Mutating a minibinder against CtsR

CtsR is a transcriptional regulator that represses heat-shock genes in Bacillota. The site in question comprised its N-terminal tail, a helical face of mixed aromatic, aliphatic and charged side chains, and the end of a nearby helix.

The target sequence: MPTIADYIAEYIRVLFAESDDVYIEIQRNDLAAKFGCAPSQINYVLATRFTTQSGFVVESRRGGGGFIRIFKLSAEQPGDLLRECYRRIGTSISAADVRSIIVHLTEEQILSEREALMMYAAVDDATLNLDSAWRNRLRANILKAMLASLARQCKRKGDADHDLRKV

The starting binder, a helical design of 85 residues: DKEELLEKAKDRFKEILMSLDPEFLKKNPVAKVFYKVFVKNKKSFLENNPDASDEELEKKFEEDIEKFEEQLKPVLKNEREEEKQ

Nothing was measured at the bench; all structures and effects on binding were computed. At the start, the binder's second helix lay across target Y7, E10, Y11 and V14, while its third ran from target M1 and P2, past Y7, to K34 and F35. A script chose the mutations, and each mutant was built on the running best and carried forward only if it beat it.

The first mutant was D64E+F68W+E79D, all in the third helix. Binder D64 had rested on target M1, F68 on target M1, P2 and Y7, and E79 had formed a salt bridge with target K34. The predicted call was reduced binding. The mutant could not be placed reliably on the target, so there were no new contacts to show whether the larger ring or either resized acid was responsible.

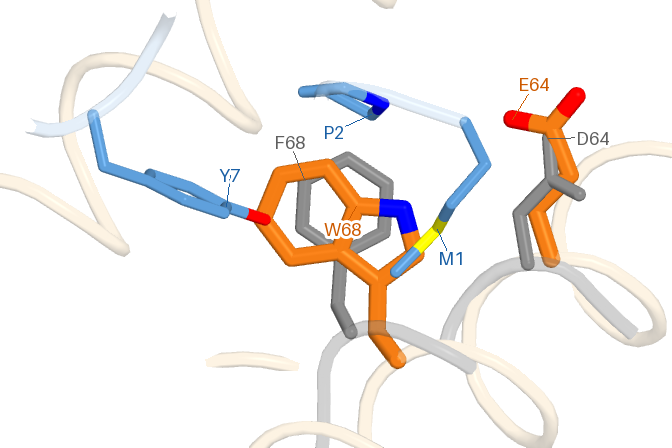
F68W and D64E beside target M1, P2 and Y7, with old side chains in gray, new ones in orange and target residues in blue. Dashes in these pictures mark polar contacts in a single prediction; the text follows the consensus of the predictions, so the two can differ.

D64K+E79D reversed the binder's charge next to target M1 and shortened the acid paired with target K34. Binding after these mutations was predicted to fall, and the binder's position was uncertain. Aspartate has less reach than glutamate, which may have strained the salt bridge, but the charge reversal could equally have been the cause.

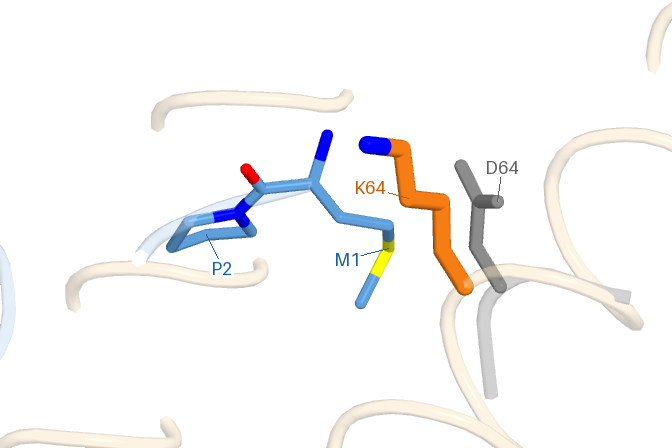
D64K near target M1 and P2, with the mutant laid onto the earlier design's pose.

F68Y+Q71F+N78K changed the ring lying on target M1, P2 and Y7, along with binder Q71, which had hydrogen-bonded to target Y7 and the P2 backbone. Binder N78 had only grazed target A33 through G36. Against the running best, this mutant was expected to bind more weakly. No dependable complex emerged, though phenylalanine cannot make the glutamine's hydrogen bonds, a plausible cost.

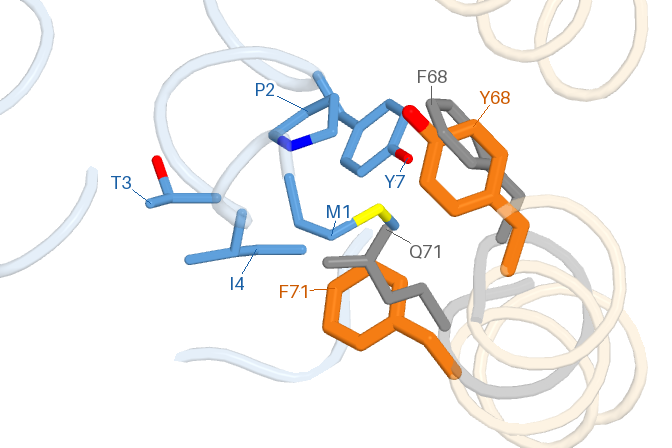
Q71F and F68Y superimposed on the earlier pose, with target M1 through I4 and Y7.

Next came K67L+F68Y+E79L. Binder K67 had leaned on target M1, beside the F68 ring, and E79 had paired with target K34. The prediction was a loss of binding, with no trustworthy placement. Leucine offers a lysine no countercharge, which may have contributed. The starting design remained the running best.

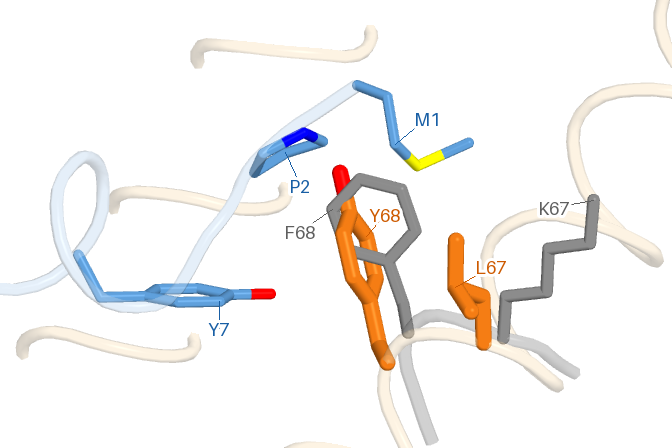
F68Y and K67L with target M1, P2 and Y7.

F34W+E82I involved both interface helices. Binder F34, in the second, had sat against target Y7, and E82, in the third, had just brushed target D30, A33 and K34. Modelled binding after this pair was greatly improved, and it became the running best. Binder W34 reached target F35 as well as Y7, I82 settled on target A33 and K34, and binder V75 and N78 also closed onto that lysine. The broader indole probably tied the two target helices into one contact surface, while isoleucine suited the alanine methyl and the lysine's hydrocarbon stem. Their contributions could not be separated.

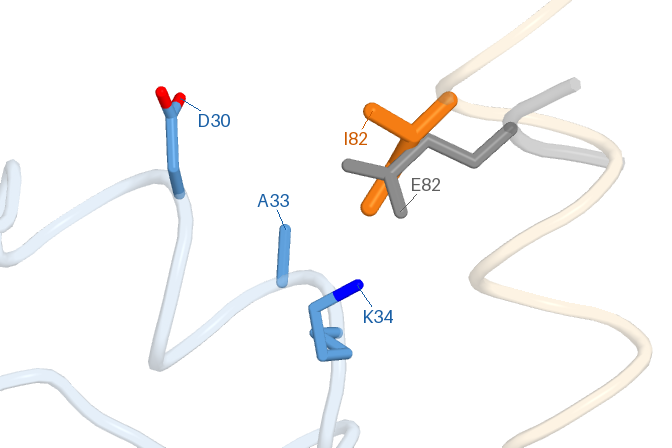
E82I beside target D30, A33 and K34.

On that new background, N41Q+Q71Y lengthened a second-helix amide that had scarcely met target P2 and replaced the glutamine bonded to target P2 and Y7. Compared with the running best, the mutant was predicted to bind far more weakly. Its pose was unresolved, but a rigid tyrosine seemed unlikely to put its hydroxyl where the glutamine's amide had been.

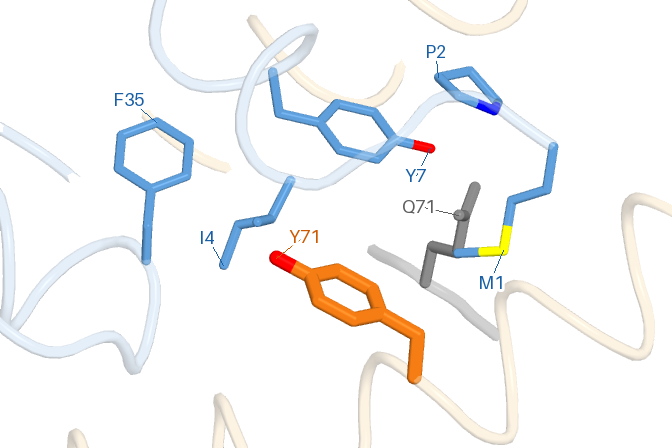
Q71Y among target M1, P2, I4, Y7 and F35.

V33L+N41D+Q71Y changed those same positions and added binder V33, which had nestled among target Y7, E10, Y11 and V14. Here the computed verdict was much reduced binding, again without a credible pose. Q71Y was the suspect shared with the previous mutant, so little could be concluded about the leucine or aspartate.

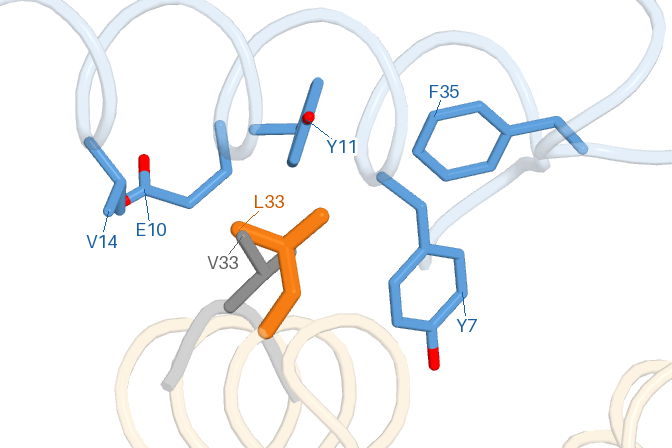
V33L with target Y7, E10, Y11, V14 and F35.

K36R+Q71K+K73R altered binder K36, which had lain across target E10 and V14, the hydrogen-bonding Q71, and K73, which had no consistent target partner. Predicted binding dropped sharply, and no reliable arrangement was found. Lysine can donate hydrogen bonds but cannot accept them, and its charge may have been costly to bury beside target Y7.

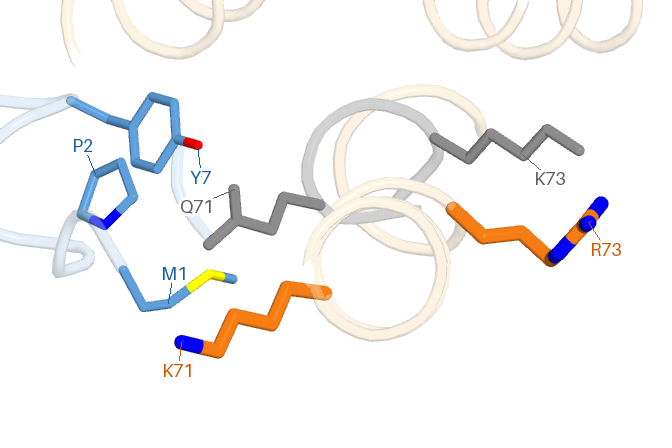
Q71K and K73R, shown with target M1, P2 and Y7.

K32N+V33R+K36R stayed within the second helix. Binder K32 had made a salt bridge with target E18, while V33 and K36 had covered the area around target E10 and V14. Set beside the running best, this mutant was computed to bind much less tightly, and it could not be positioned with confidence. Losing the charge pair and forcing arginine into a valine's space were both plausible penalties.

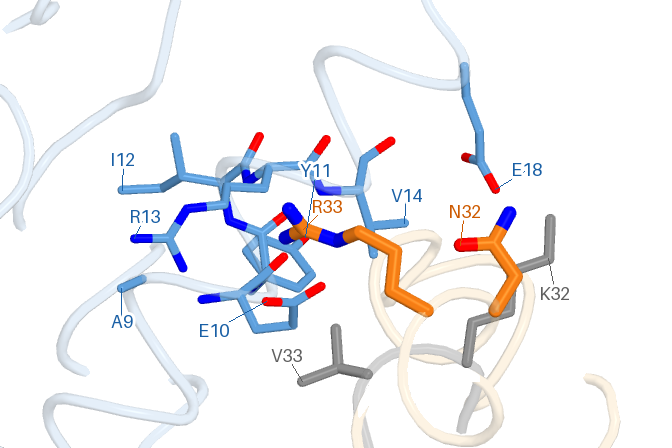
V33R and K32N overlaid on the earlier pose, alongside target A9 through V14 and E18.

P29M+N78Y+I82Y followed. Binder P29 had touched target Y11, N78 by now hydrogen-bonded to the backbone of target A33 and K34, and I82 rested on that same pair. The call was a large predicted loss. Without a dependable structure the cause stayed open, though two tyrosines may have crowded the end of the target helix and cost the asparagine's backbone bonds.

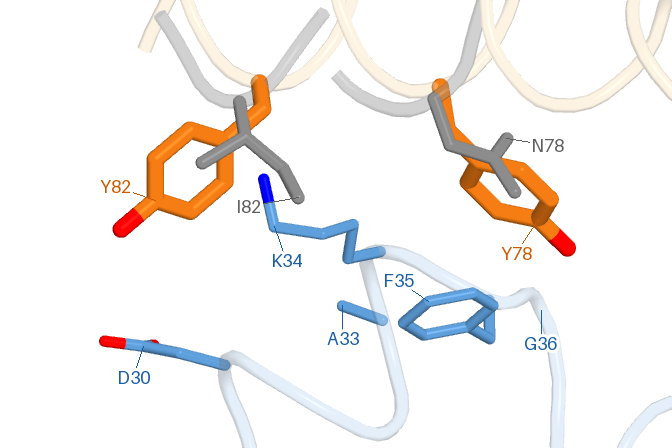
N78Y and I82Y placed on the earlier pose, near target D30 and A33 through G36.

K32H+V33H+V37L replaced the binder's partner for target E18, its valine amid target Y7, E10, Y11 and V14, and its V37, which had contacted target P2, Y7 and E10. Binding afterward was predicted to be far weaker, and the binder shifted. Its H32 had no steady partner, H33 hydrogen-bonded to target E10 and touched V14 but left both tyrosines, and L37 met target P2, D6 and Y7. Binder P29 slid from target Y11 to V14, binder W34 gained a hydrogen bond to the target Y7 backbone, and binder F68 lost target M1. The larger side chains seemed to have displaced the helix, at a price the new hydrogen bonds did not repay.

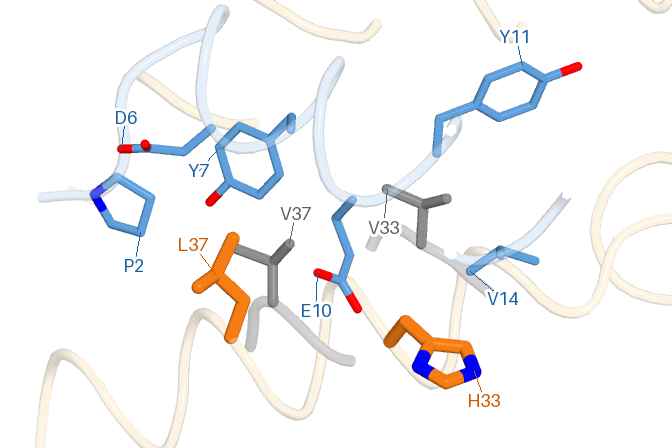
V33H and V37L against target P2, D6, Y7, E10, Y11 and V14.

V30I+F68L enlarged a second-helix valine that had touched target K34 and removed the binder's ring from target M1, P2 and Y7. Relative to the running best, modelled binding was much weaker. The placement was too uncertain to distinguish crowding by isoleucine from the loss of a flat ring against the target's proline.

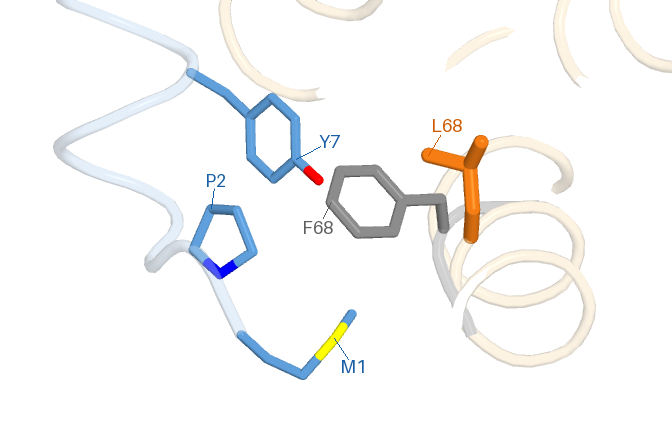
F68L set onto the earlier pose, with target M1, P2 and Y7.

K32N+V33Q put amides in place of the lysine paired with target E18 and the valine beside target Y7 and Y11. The prediction was a steep decline in binding, with no well-defined complex. As with the earlier mutants at this pair, a lost salt bridge coincided with a longer side chain at binder position 33, and either could have mattered.

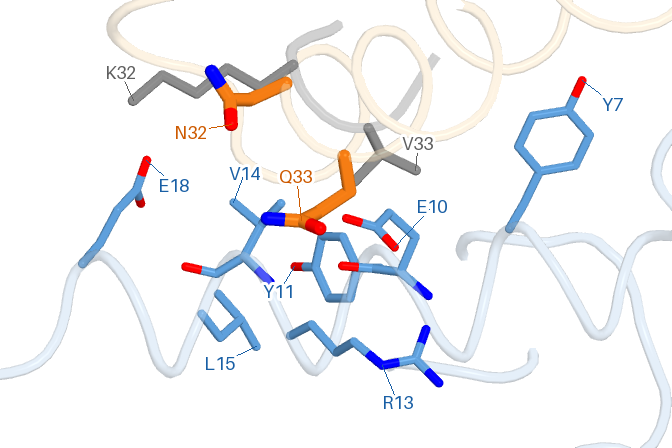
V33Q and K32N laid over the earlier pose, with target residues including Y7, E10, Y11, V14 and E18.

P29I+V33T+I82L changed the proline on target Y11, the valine among target Y7, E10, Y11 and V14, and the isoleucine on target A33 and K34. Predicted binding after these mutations improved, and they joined W34 in the running best. Binder I29 spread over target Y11, V14, L15 and E18, and binder K32 now lay against target V14 and E18. Binder T33 kept target E10 and Y11, and L82 kept target K34. The wider nonpolar coverage by I29 was an attractive explanation, though never isolated. Threonine, nearly valine's shape, probably fitted where larger residues had not.

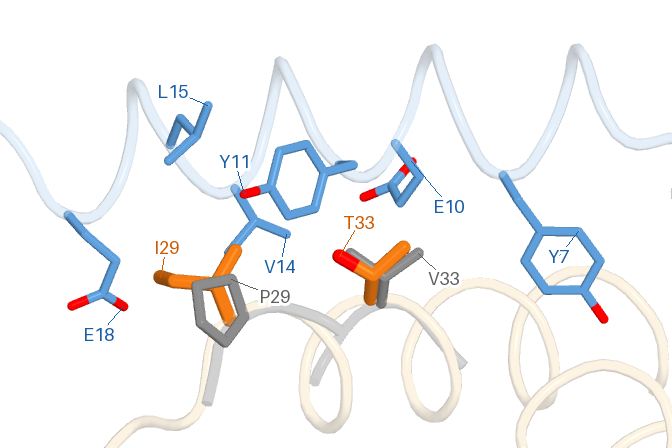
V33T and P29I facing target Y7, E10, Y11, V14, L15 and E18.

K36R+F68H exchanged the lysine lying on target E10 and V14 and the phenylalanine on target M1, P2 and Y7. Versus the running best, the mutant was predicted to bind more tightly, and both mutations were kept. Binder R36 retained the lysine's packing and added a salt bridge to target E10, while H68 sat on target P2 and hydrogen-bonded to Y7. Binder T33 also picked up target Y7, and binder K40 packed against target E10. Each mutation combined packing with a new polar bond, and either may have supplied the gain. The earlier losses involving K36R therefore probably owed more to its companions.

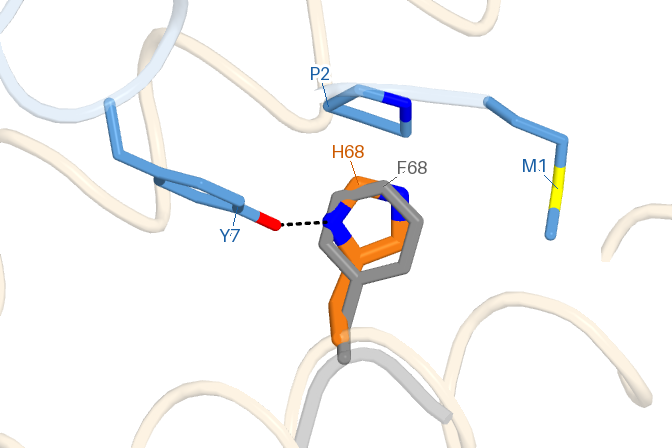
F68H next to target M1, P2 and Y7.

Then came K40R+K67Y. Binder K40 had formed a salt bridge with target E10, close to the like-charged target R13, and binder K67 had rested on target M1. The computed call was greatly reduced binding, and no convincing pose remained. A bulkier cation may have sat badly between binder R36 and target R13, but the tyrosine could not be excluded.

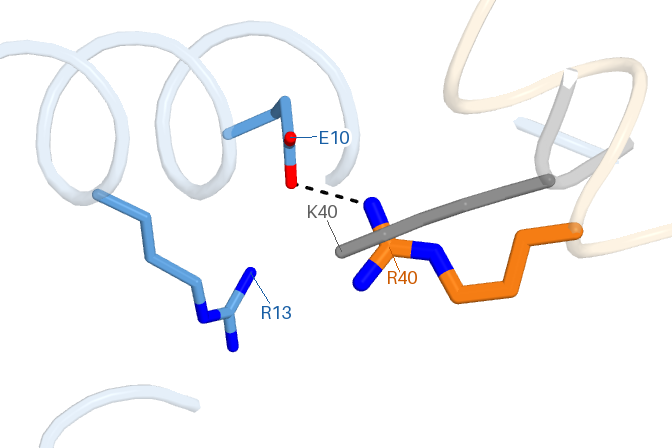
K40R with target E10 and R13.

Q71F+E79D replaced the glutamine bonded to target P2 and Y7 and shortened the acid paired with target K34. Binding after this change was expected to be lower. Binder D79 kept the salt bridge, whereas F71 lay against target I4 and Y7 without the hydrogen bonds. Binder V30 also lost target Y11, and binder T33 lost target Y7. This suggested that added nonpolar contact was a poor trade for the amide's bonds, although E79D may have shared the blame.

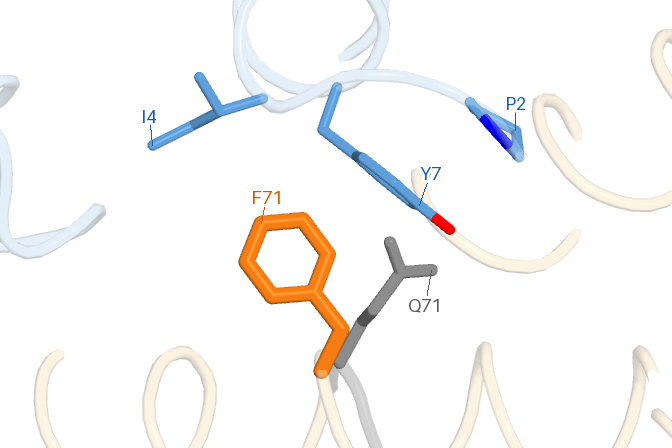
Q71F beside target P2, I4 and Y7.

N41H+L82G changed binder N41, then resting on target P2, and binder L82, which in the running best covered both target A33 and K34. In that comparison, the mutant was the weaker predicted binder. Its H41 reached target M1 as well as P2, but G82 made no lasting contact. Losing the leucine's packing, perhaps with some helix fraying at glycine, probably outweighed anything the histidine added.

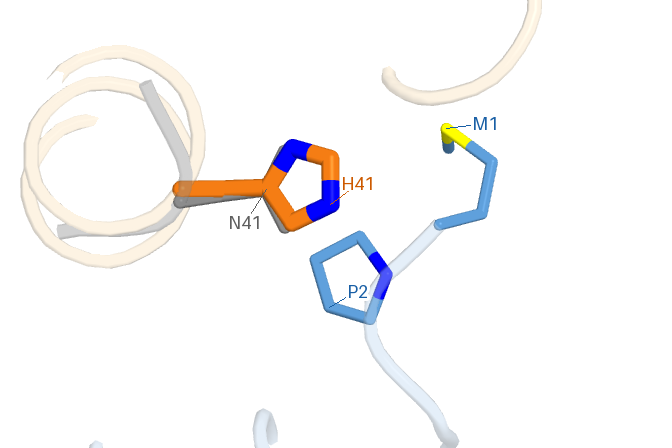
N41H near target M1 and P2.

The overall best design thus carried P29I+V33T+F34W+K36R+F68H+E82L relative to the start. It was predicted to bind far better than the starting design, with a confidently modelled interface.

Its sequence: DKEELLEKAKDRFKEILMSLDPEFLKKNIVAKTWYRVFVKNKKSFLENNPDASDEELEKKFEEDIEKHEEQLKPVLKNERELEKQ

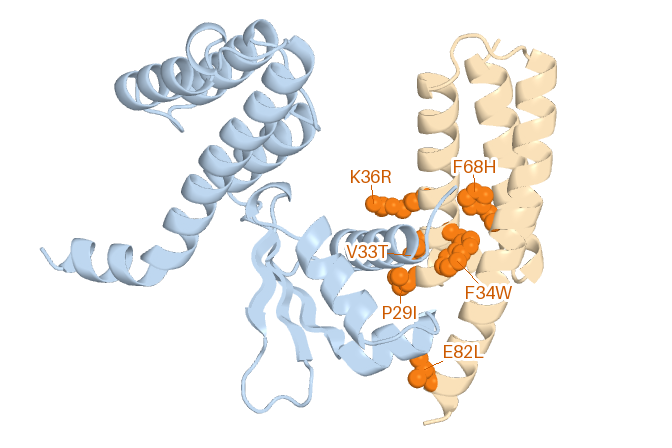
The whole final complex, with the target in pale blue, the binder in pale orange and side chains that differ from the start as orange spheres.

Since mutations always came in groups, the preferences at single positions remained inferences. On the binder's second helix, the predictions favored isoleucine at 29 over target Y11, V14 and L15, a small beta-branched residue at 33, and tryptophan at 34 spanning target Y7 and F35. Around that core they favored positive charges matched to the target's acids, with binder K32 facing target E18, and binder R36 and K40 facing target E10.

On the third helix, they favored histidine at 68 and glutamine at 71, both hydrogen-bonding to target Y7, with the glutamine also holding the target P2 backbone. Farther along, the best designs surrounded target K34 with binder N78 on its backbone, E79 on its charge, and leucine or isoleucine at 82 packed alongside. The predictions disfavored every combination that replaced binder Q71, K32, N78 or E79, enlarged position 33, or put glycine or tyrosine at 82.